# Side-chain swaps in a minibinder for a putative nucleotidyltransferase

The target is a putative nucleotidyltransferase from the TACK group.

Target sequence: MALGDLLRGDGFLVAYLFGSYARGIQTINSDIDIAILLRDIPEEMLDYYLDLISELSKILTREVDLIILNTAPPLLKYQVIRHGRLIHCKDEEARIKFEARTQDEYLDFSRAMERYDECFLKKILV

Starting binder sequence: SSEVEELISKLEYVAKNIKSMSDEELKSRVNEVVRLNKKIEDQLSLFVKYPLGAIIHFYRELRKDREKMREMLEKVIELARAQ

A model of the two together, with the target as the first chain:
Amino acid sequence: MALGDLLRGDGFLVAYLFGSYARGIQTINSDIDIAILLRDIPEEMLDYYLDLISELSKILTREVDLIILNTAPPLLKYQVIRHGRLIHCKDEEARIKFEARTQDEYLDFSRAMERYDECFLKKILV
Amino acid sequence: SSEVEELISKLEYVAKNIKSMSDEELKSRVNEVVRLNKKIEDQLSLFVKYPLGAIIHFYRELRKDREKMREMLEKVIELARAQ
């Protein structure tokens, strides 16, 4: 099964390639960073997440870092839409709404960071 | 709000019991947190949403370091109470 076949399956609204692969600086040993926007959050999200990483790693024969955009931290979502490469879009309206909301959240986050330089928040992102 | 207090209660339970909790129970409890977080995300400040989202995103790594996960949960609880 190819990656494109998996992504055309039910429930995947948008997918991005991220990280070294999106920038074209990957090596043969580079992890593949994939970000996915789901139509619905599964009842058992963590089970879904772990199963999907395993499936993607098998298809790509590489270690995969998976970002589920529905529950990702605001800064990570912003970096995906800013620097990622769109590789799948089943619902363009959902993509546009997601990207607009993500930019709004990033602006709110930027204002909060100016007021509160919280070491804890910075450690979570690194 | 009562839903934010429910989130705090769920987080407190996990933090309190995390060292003795099985991997399967931890996963089940964090799935409950994910569902509630999505339901009430518009009621949560960015100071709560950010570290909570990080716990969810990095769950695979964090479950192997229960003390670090506990520390992050305690901070989220503190921030949620302060909002």
């Amino acid at each position: 099964m190819a990656l494109g076949d998996l992504l055309r399956g039910d429930g995947f609204l948008v997918a991005y390639l991220f990280g070294s692969y999106a920038r074209g600086i990957q090596t043969i040993n580079s992890d593949i960073d994939i970000a996915i926007l789901l139509r619905d959050i599964p009842e058992e999200m963590l089970d879904y997440y772990l199963d999907l990483i395993s499936e993607l790693s098998k298809i790509l024969t590489r270690e995969v870092d998976l970002i589920i955009l529905n529950t990702a931290p605001p800064l990570l979502k912003y970096q995906v839409i800013r620097h990622g490469r769109l590789i799948h879009c089943k619902d363009e309206e959902a993509r546009i709404k997601f990207e607009a909301r993500t930019q709004d959240e990033y602006l709110d986050f930027s204002r909060a960071m100016e007021r509160y330089d919280e070491c804890f928040l910075k450690k979570i992102l690194v | 709000s009562s839903e934010v207090e429910e989130l705090i209660s769920k987080l407190e339970y996990v933090a309190k019991n995390i060292k003795s909790m099985s991997d399967e129970e931890l996963k089940s409890r964090v799935n409950e947190v994910v569902r509630l977080n999505k339901k009430i995300e518009d009621q949560l400040s960015l100071f709560v949403k950010y570290p909570l989202g990080a716990i969810i995103h990095f769950y695979r790594e964090l479950r192997k370091d229960r003390e670090k996960m506990r520390e992050m949960l305690e901070k989220v609880i503190e921030l949620a109470r302060a909002q």

All structures and changes in binding described here come from computation, not from measurement.

Variant 1. Problem: Does swapping the binder's lysine 75 to tyrosine improve on the starting design, our first baseline? Solution: No, predicted binding is on par, so the baseline stays. Lys75, in the fourth helix, rests against target Phe120, while tyrosine finds no steady partner. Binder Leu79 also loses Phe120, and binder Phe47 gains target Met113. The contacts with Phe120 appear to be dispensable.

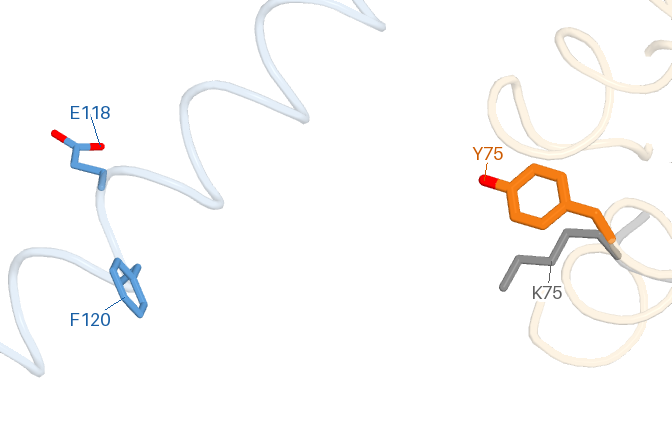
Lysine 75 to tyrosine near target Glu118 and Phe120, with the old side chain in gray, the new one in orange and target residues in blue. Here and below, any dashes link polar atoms that lie close in one sampled model; the discussion ignores those that don't recur across predictions.

Variant 2. Problem: What is the predicted effect on binding of changing lysine 27 to tryptophan? Solution: Decline, and a steep one. In the binder's second helix, Lys27 lies against target Leu46 and Asp47 and forms a salt bridge with the aspartate. With tryptophan, the binder cannot be placed reliably on the target. The lost charge, the added bulk or both may be responsible.

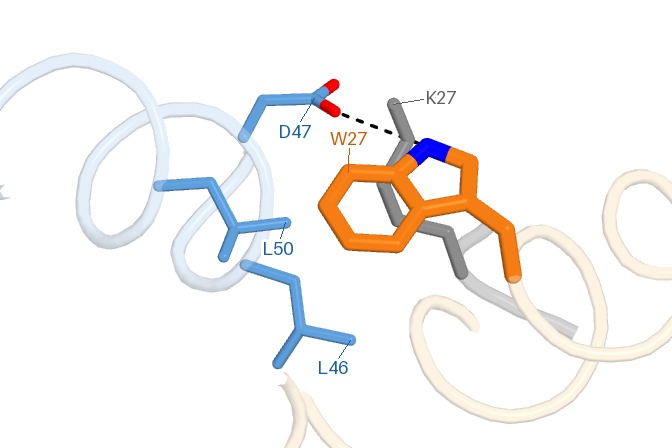
Lysine 27 to tryptophan, beside target Leu46, Asp47 and Leu50.

Variant 3. Problem: A colleague thinks that valine 30 to methionine weakens binding. Is that so? Solution: No, this variant is predicted to bind more strongly, and it becomes the baseline. Val30, in the binder's second helix, sits against target Leu46, which methionine only grazes. Binder Lys27 also loses touch with that leucine, as binder Leu79 does with target Phe120. These contacts do not explain the gain.

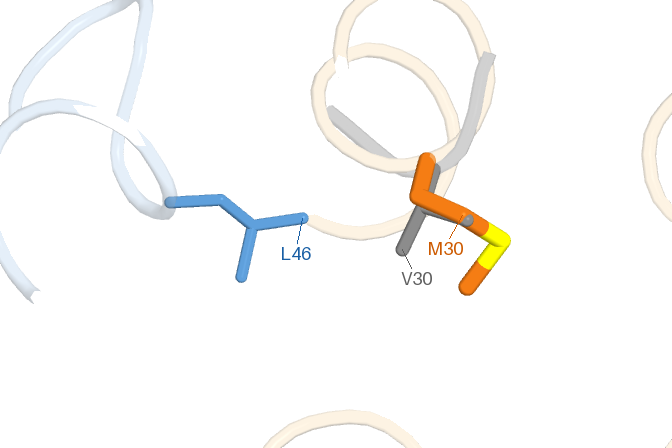
Valine 30 to methionine, next to target Leu46.

Variant 4. Problem: Is glycine 53 to tryptophan an improvement over the baseline? Solution: No, it is a predicted step backward. Gly53, in the binder's third helix, just brushes target Thr71 and Pro73. Tryptophan presses against target Pro73 and Leu76, and binder Tyr59 reaches target Leu50. However, binder Glu41 and Asp42 lose their salt bridges to target Arg101, and binder Leu46 leaves target Asp108. The large ring may be nudging the binder out of position.

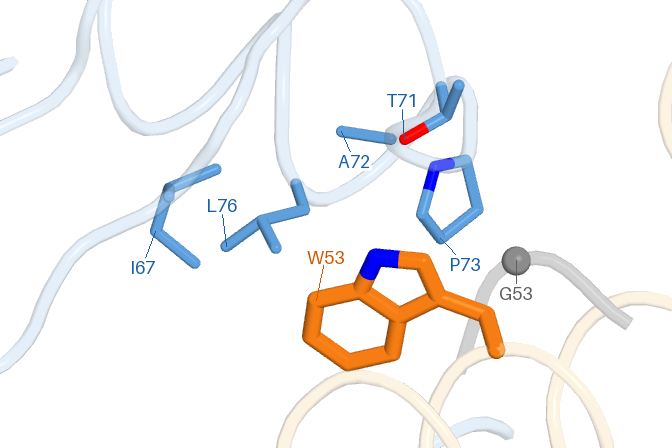
Glycine 53 to tryptophan, among target Ile67, Thr71, Pro73 and Leu76.

Variant 5. Problem: Which word sums up the expected change in binding from the binder's leucine 46 to phenylalanine? Solution: None. This third-helix leucine contacts target Asp108 and Phe109, whereas the ring meets target Ala112, and binder His57 picks up target Pro73. One set of packing contacts seems to stand in for another, and leucine stays.

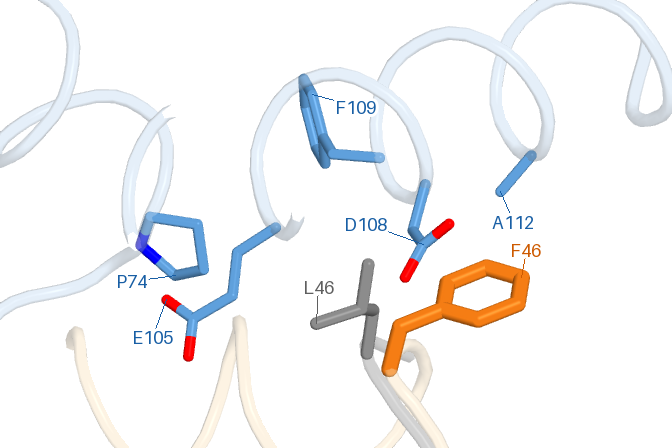
Binder leucine 46 to phenylalanine, with target Asp108, Phe109 and Ala112.

Variant 6. Problem: Is my colleague right to expect poorer binding from arginine 60 to methionine? Solution: Yes, the prediction is far poorer. From the binder's third helix, Arg60 lies along target Leu50 and Ile53. Methionine keeps the leucine but trades Ile53 for target Tyr49, and the salt bridge from binder Asp42 to target Arg101 disappears. Nonpolar packing alone seems insufficient here, which suggests that arginine's charge or reach matters.

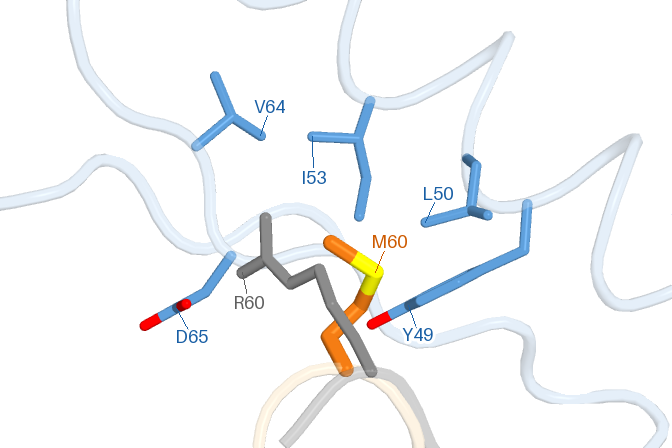
Arginine 60 to methionine, near target Tyr49, Leu50, Ile53 and Asp65.

Variant 7. Problem: Does asparagine 31 to lysine beat the baseline? Solution: No, modelled binding falls sharply. Asn31, in the binder's second helix, nestles against target Glu44 and Leu46. It hydrogen bonds to target Asp47 and to the backbone of target Met45 and Leu46. The lysine variant yields no trustworthy bound structure. Although the neighborhood is acidic, a long, charged chain probably cannot replace a short amide that both donates and accepts hydrogen bonds.

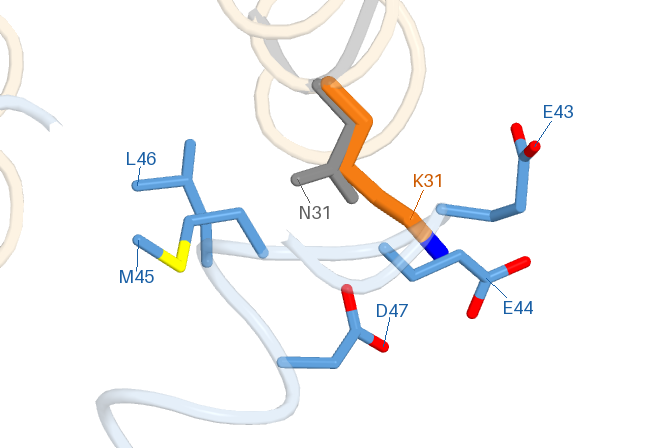
Asparagine 31 to lysine, laid onto the baseline's pose beside target Glu44, Met45, Leu46 and Asp47.

Variant 8. Problem: What follows from swapping valine 34 to lysine? Solution: Decline, with a large loss of predicted binding. Val34, another second-helix residue of the binder, touches the nonpolar target residues Met45 and Leu46. With lysine, the binder's placement becomes uncertain. A likely reason is the cost of pushing a long, charged side chain into a greasy patch.

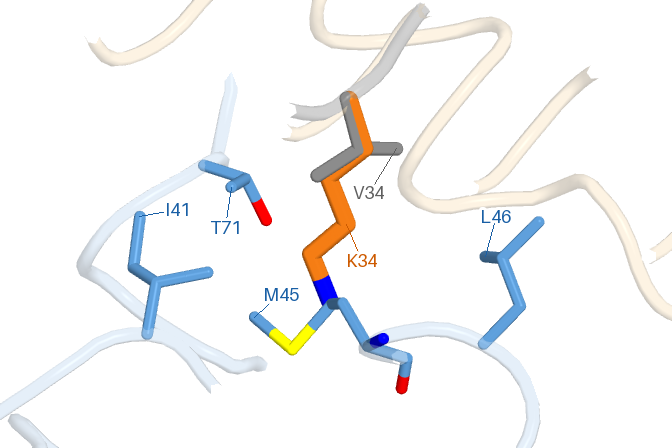
Valine 34 to lysine, overlaid on the baseline's pose with target Ile41, Met45, Leu46 and Thr71.

Variant 9. Problem: Would valine 34 to alanine bind more poorly than the baseline, as my colleague suspects? Solution: Yes, it is predicted to. Alanine loses target Leu46 and hardly reaches target Met45. Contacts shift elsewhere too: binder Pro51 and His57 gain partners, while binder Asp42, Leu46 and Tyr50 lose some. Taken with the lysine result, this suggests that the position needs a nonpolar side chain big enough to fill the space.

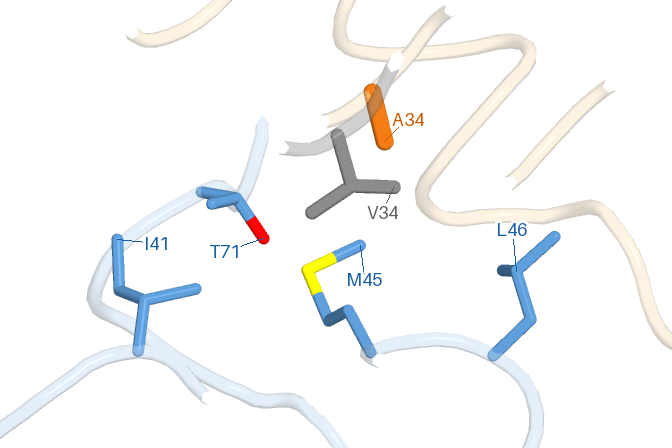
Valine 34 to alanine, facing target Met45 and Leu46.

Variant 10. Problem: Is tyrosine 59 to arginine a step up for binding? Solution: No, it is a long step back in the prediction. Tyr59, in the binder's third helix, leans on target Leu46, and the arginine variant has no dependable bound arrangement to inspect. An aromatic face plausibly covers that leucine better than a charged group can.

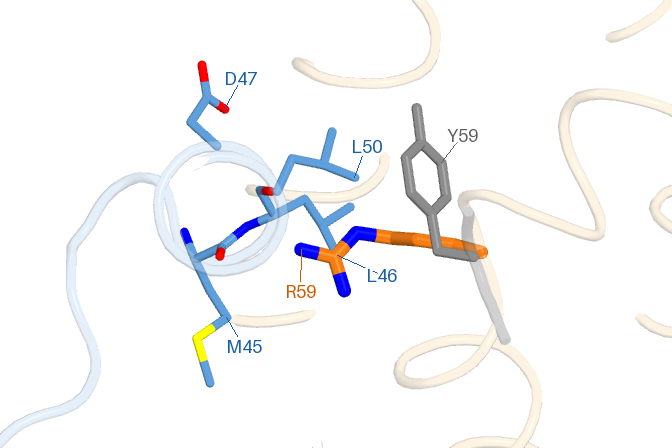
Tyrosine 59 to arginine, placed on the baseline's pose near target Leu46, Asp47 and Leu50.

Variant 11. Problem: What is the verdict on phenylalanine 47 to tyrosine? Solution: Unchanged, as far as computed binding goes. In the binder's third helix, Phe47 contacts target Ala112, Met113 and Tyr116. Tyrosine gives up Met113 for packing and a hydrogen bond with target Arg115. Among other shifts, binder Glu41 and Asp42 lose their salt bridges to target Arg101. Gains and losses may cancel, and the swap is not kept.

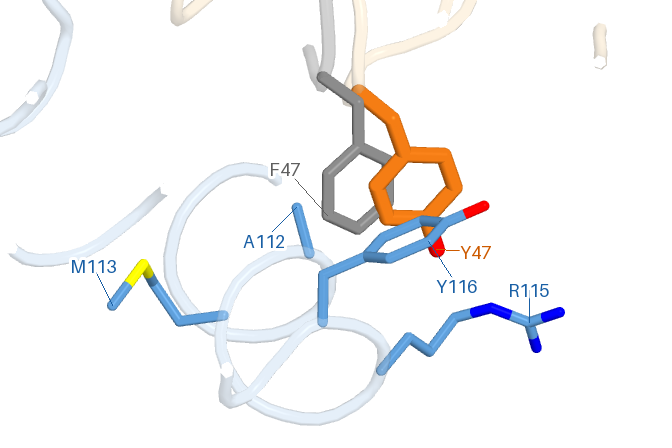
Phenylalanine 47 to tyrosine, alongside target Ala112, Met113, Arg115 and Tyr116.

Variant 12. Problem: My colleague expects the binder's leucine 46 to methionine swap to weaken binding. Does it? Solution: No, predicted binding is comparable, and the baseline holds. Like phenylalanine, methionine exchanges target Asp108 and Phe109 for Ala112. Binder Ala54, His57 and Arg63 gain packing, while the salt bridges to target Arg101 are among the losses. This position seems to accept several sizable nonpolar side chains.

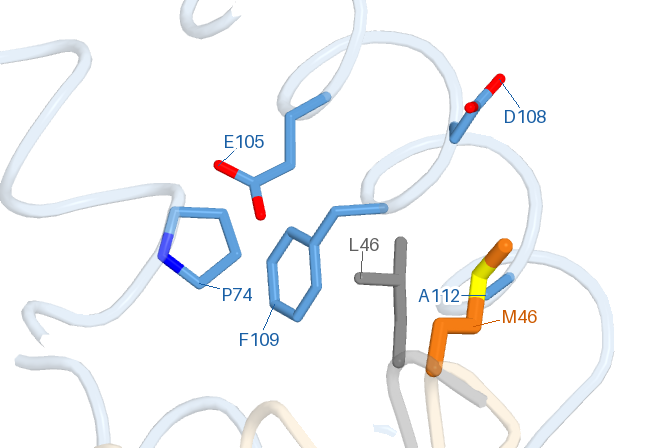
Binder leucine 46 to methionine, near target Asp108, Phe109 and Ala112.

Variant 13. Problem: Does alanine 54 to glycine improve binding? Solution: No, the two designs are predicted to be level, so alanine remains. At this spot in the binder's third helix, either residue only skims target Pro73, although with glycine binder Tyr50 loses target Leu75. Alanine's methyl group apparently contributes little.

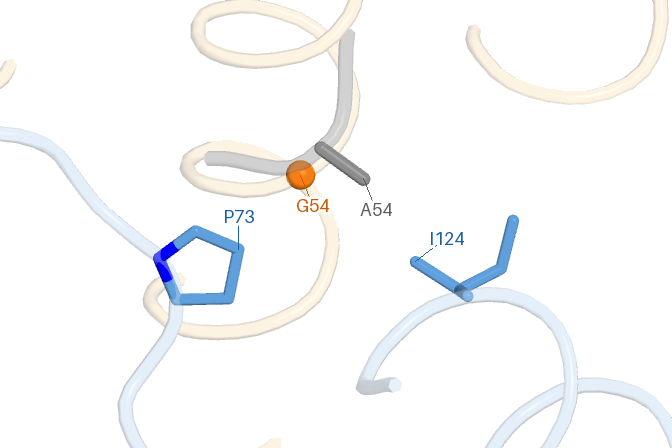
Alanine 54 to glycine, with target Pro73 and Ile124.

Variant 14. Problem: What change in binding is expected from phenylalanine 47 to proline? Solution: None, and the baseline stays. Proline retains target Ala112 and Tyr116 but lets go of target Met113. Proline often disrupts helices, but this position lies near the start of the binder's third helix, where it is probably easier to accommodate.

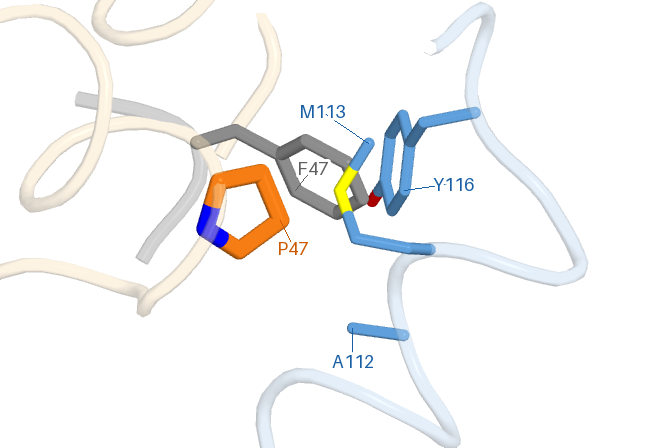
Phenylalanine 47 to proline, beside target Ala112, Met113 and Tyr116.

Variant 15. Problem: Is it true, as my colleague believes, that alanine 54 to methionine makes a poorer binder? Solution: No, modelled binding is stronger, and the swap joins Met30 in the baseline. Where alanine scarcely reaches target Pro73, methionine settles against both Pro73 and target Leu125. A longer, flexible, nonpolar chain likely fills space that alanine and glycine both leave empty.

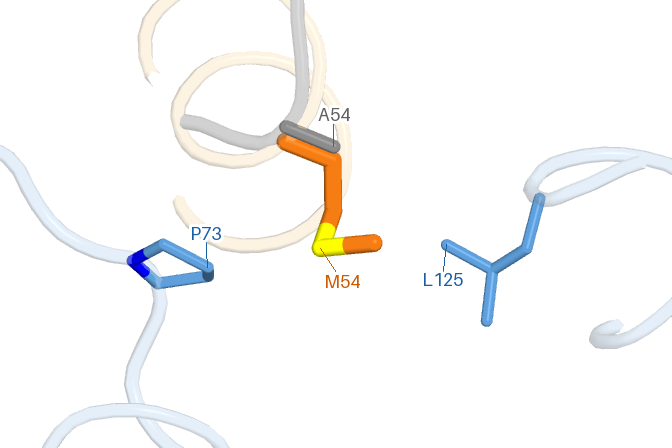
Alanine 54 to methionine, next to target Pro73 and Leu125.

Variant 16. Problem: Is phenylalanine 47 to methionine better than this new baseline? Solution: No, it is predicted to be on par and is not carried forward. Binder Phe47 now contacts target Ala112 and Tyr116, while methionine contacts target Tyr116 and Phe120. Every residue tried here touches Tyr116, and the exact shape seems to matter little.

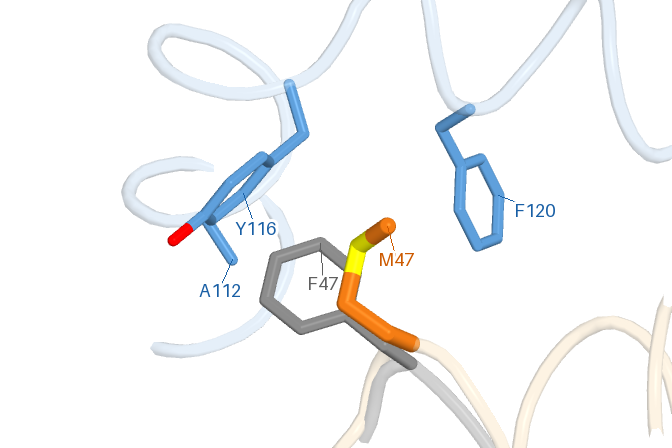
Phenylalanine 47 to methionine, among target Ala112, Tyr116 and Phe120.

Variant 17. Problem: Which verdict describes the effect of tyrosine 50 to glutamate? Solution: Improvement, by a wide predicted margin, making this the baseline. Tyr50, in the binder's third helix, touches target Pro73, Pro74, Leu75, Phe109 and Leu125. Glutamate keeps Pro74, Leu75 and Phe109 and adds a hydrogen bond to the backbone of Leu75. Binder Phe47 also gains target Phe109 and Met113, and binder Lys49 gains target Pro74. Leu75 sits near the start of a target helix, where free backbone NH groups welcome a carboxylate, which may explain the gain.

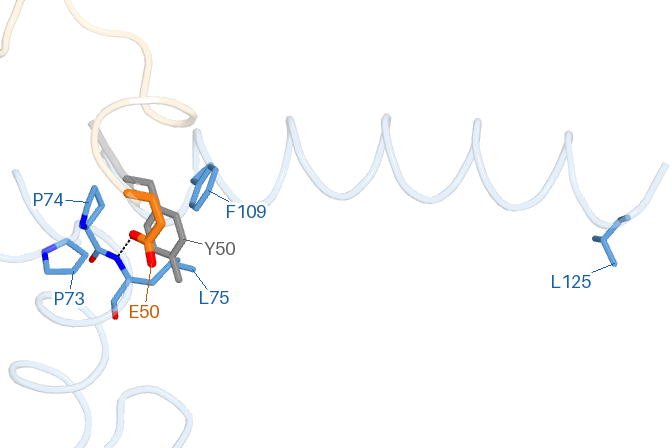
Tyrosine 50 to glutamate, with target Pro73, Pro74, Leu75, Phe109 and Leu125.

Variant 18. Problem: My colleague thinks lysine 49 to leucine costs some binding. Does the prediction agree? Solution: No, computed binding is comparable, and lysine stays. In the binder's third helix, Lys49 touches target Pro74 and forms a salt bridge with target Glu105, but it also sits near the positive charge of target Arg101. Leucine keeps only Pro74, so losing an attraction and a repulsion together may even out. Elsewhere, binder Lys38 gains a hydrogen bond to the backbone of target Asn70, and binder Arg60 loses a salt bridge with target Asp65.

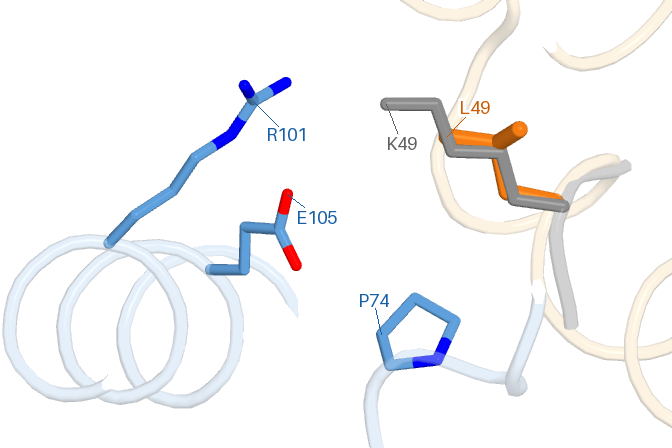
Lysine 49 to leucine, near target Pro74, Arg101 and Glu105.

The best design overall is variant 17, which combines valine 30 to methionine, alanine 54 to methionine and tyrosine 50 to glutamate. It is predicted to bind far better than the starting design, and its interface is modelled with confidence.

Final binder sequence: SSEVEELISKLEYVAKNIKSMSDEELKSRMNEVVRLNKKIEDQLSLFVKEPLGMIIHFYRELRKDREKMREMLEKVIELARAQ

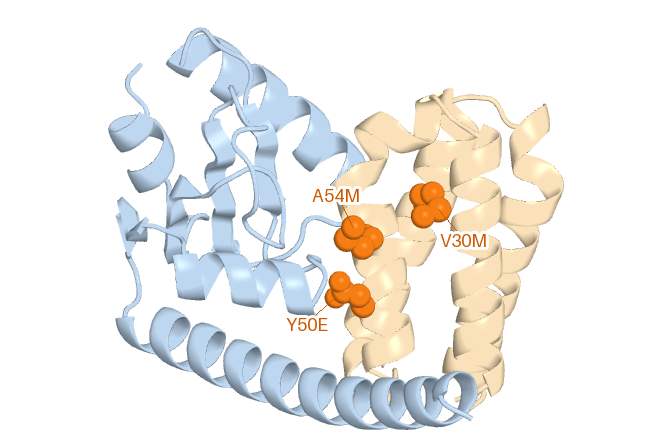
The final complex, with the target in pale blue, the binder in pale orange and the side chains that differ from the start as orange spheres.

So what does this target want from a binder? Around target Glu44 to Leu50, the predictions favor a close chemical match. That means binder Lys27 for a salt bridge with target Asp47, Asn31 for hydrogen bonds to the target backbone, and Val34 and Tyr59 to cover the nonpolar patch at target Met45 and Leu46. They also favor arginine at binder position 60, which in the final design touches target Leu50 and pairs with target Asp65, and methionine at position 30, for reasons the contacts leave open.

Around target Pro73 to Leu75, the predictions favor glutamate at binder position 50 to accept a backbone hydrogen bond, and a long nonpolar side chain at position 54. Binder positions 46, 47, 49 and 75 tolerate the swaps tried without benefiting from them. The changes to avoid, on this computed evidence, are tryptophan at 27 or 53, a positively charged replacement at 31, 34 or 59, a smaller side chain at 34, and methionine in place of Arg60.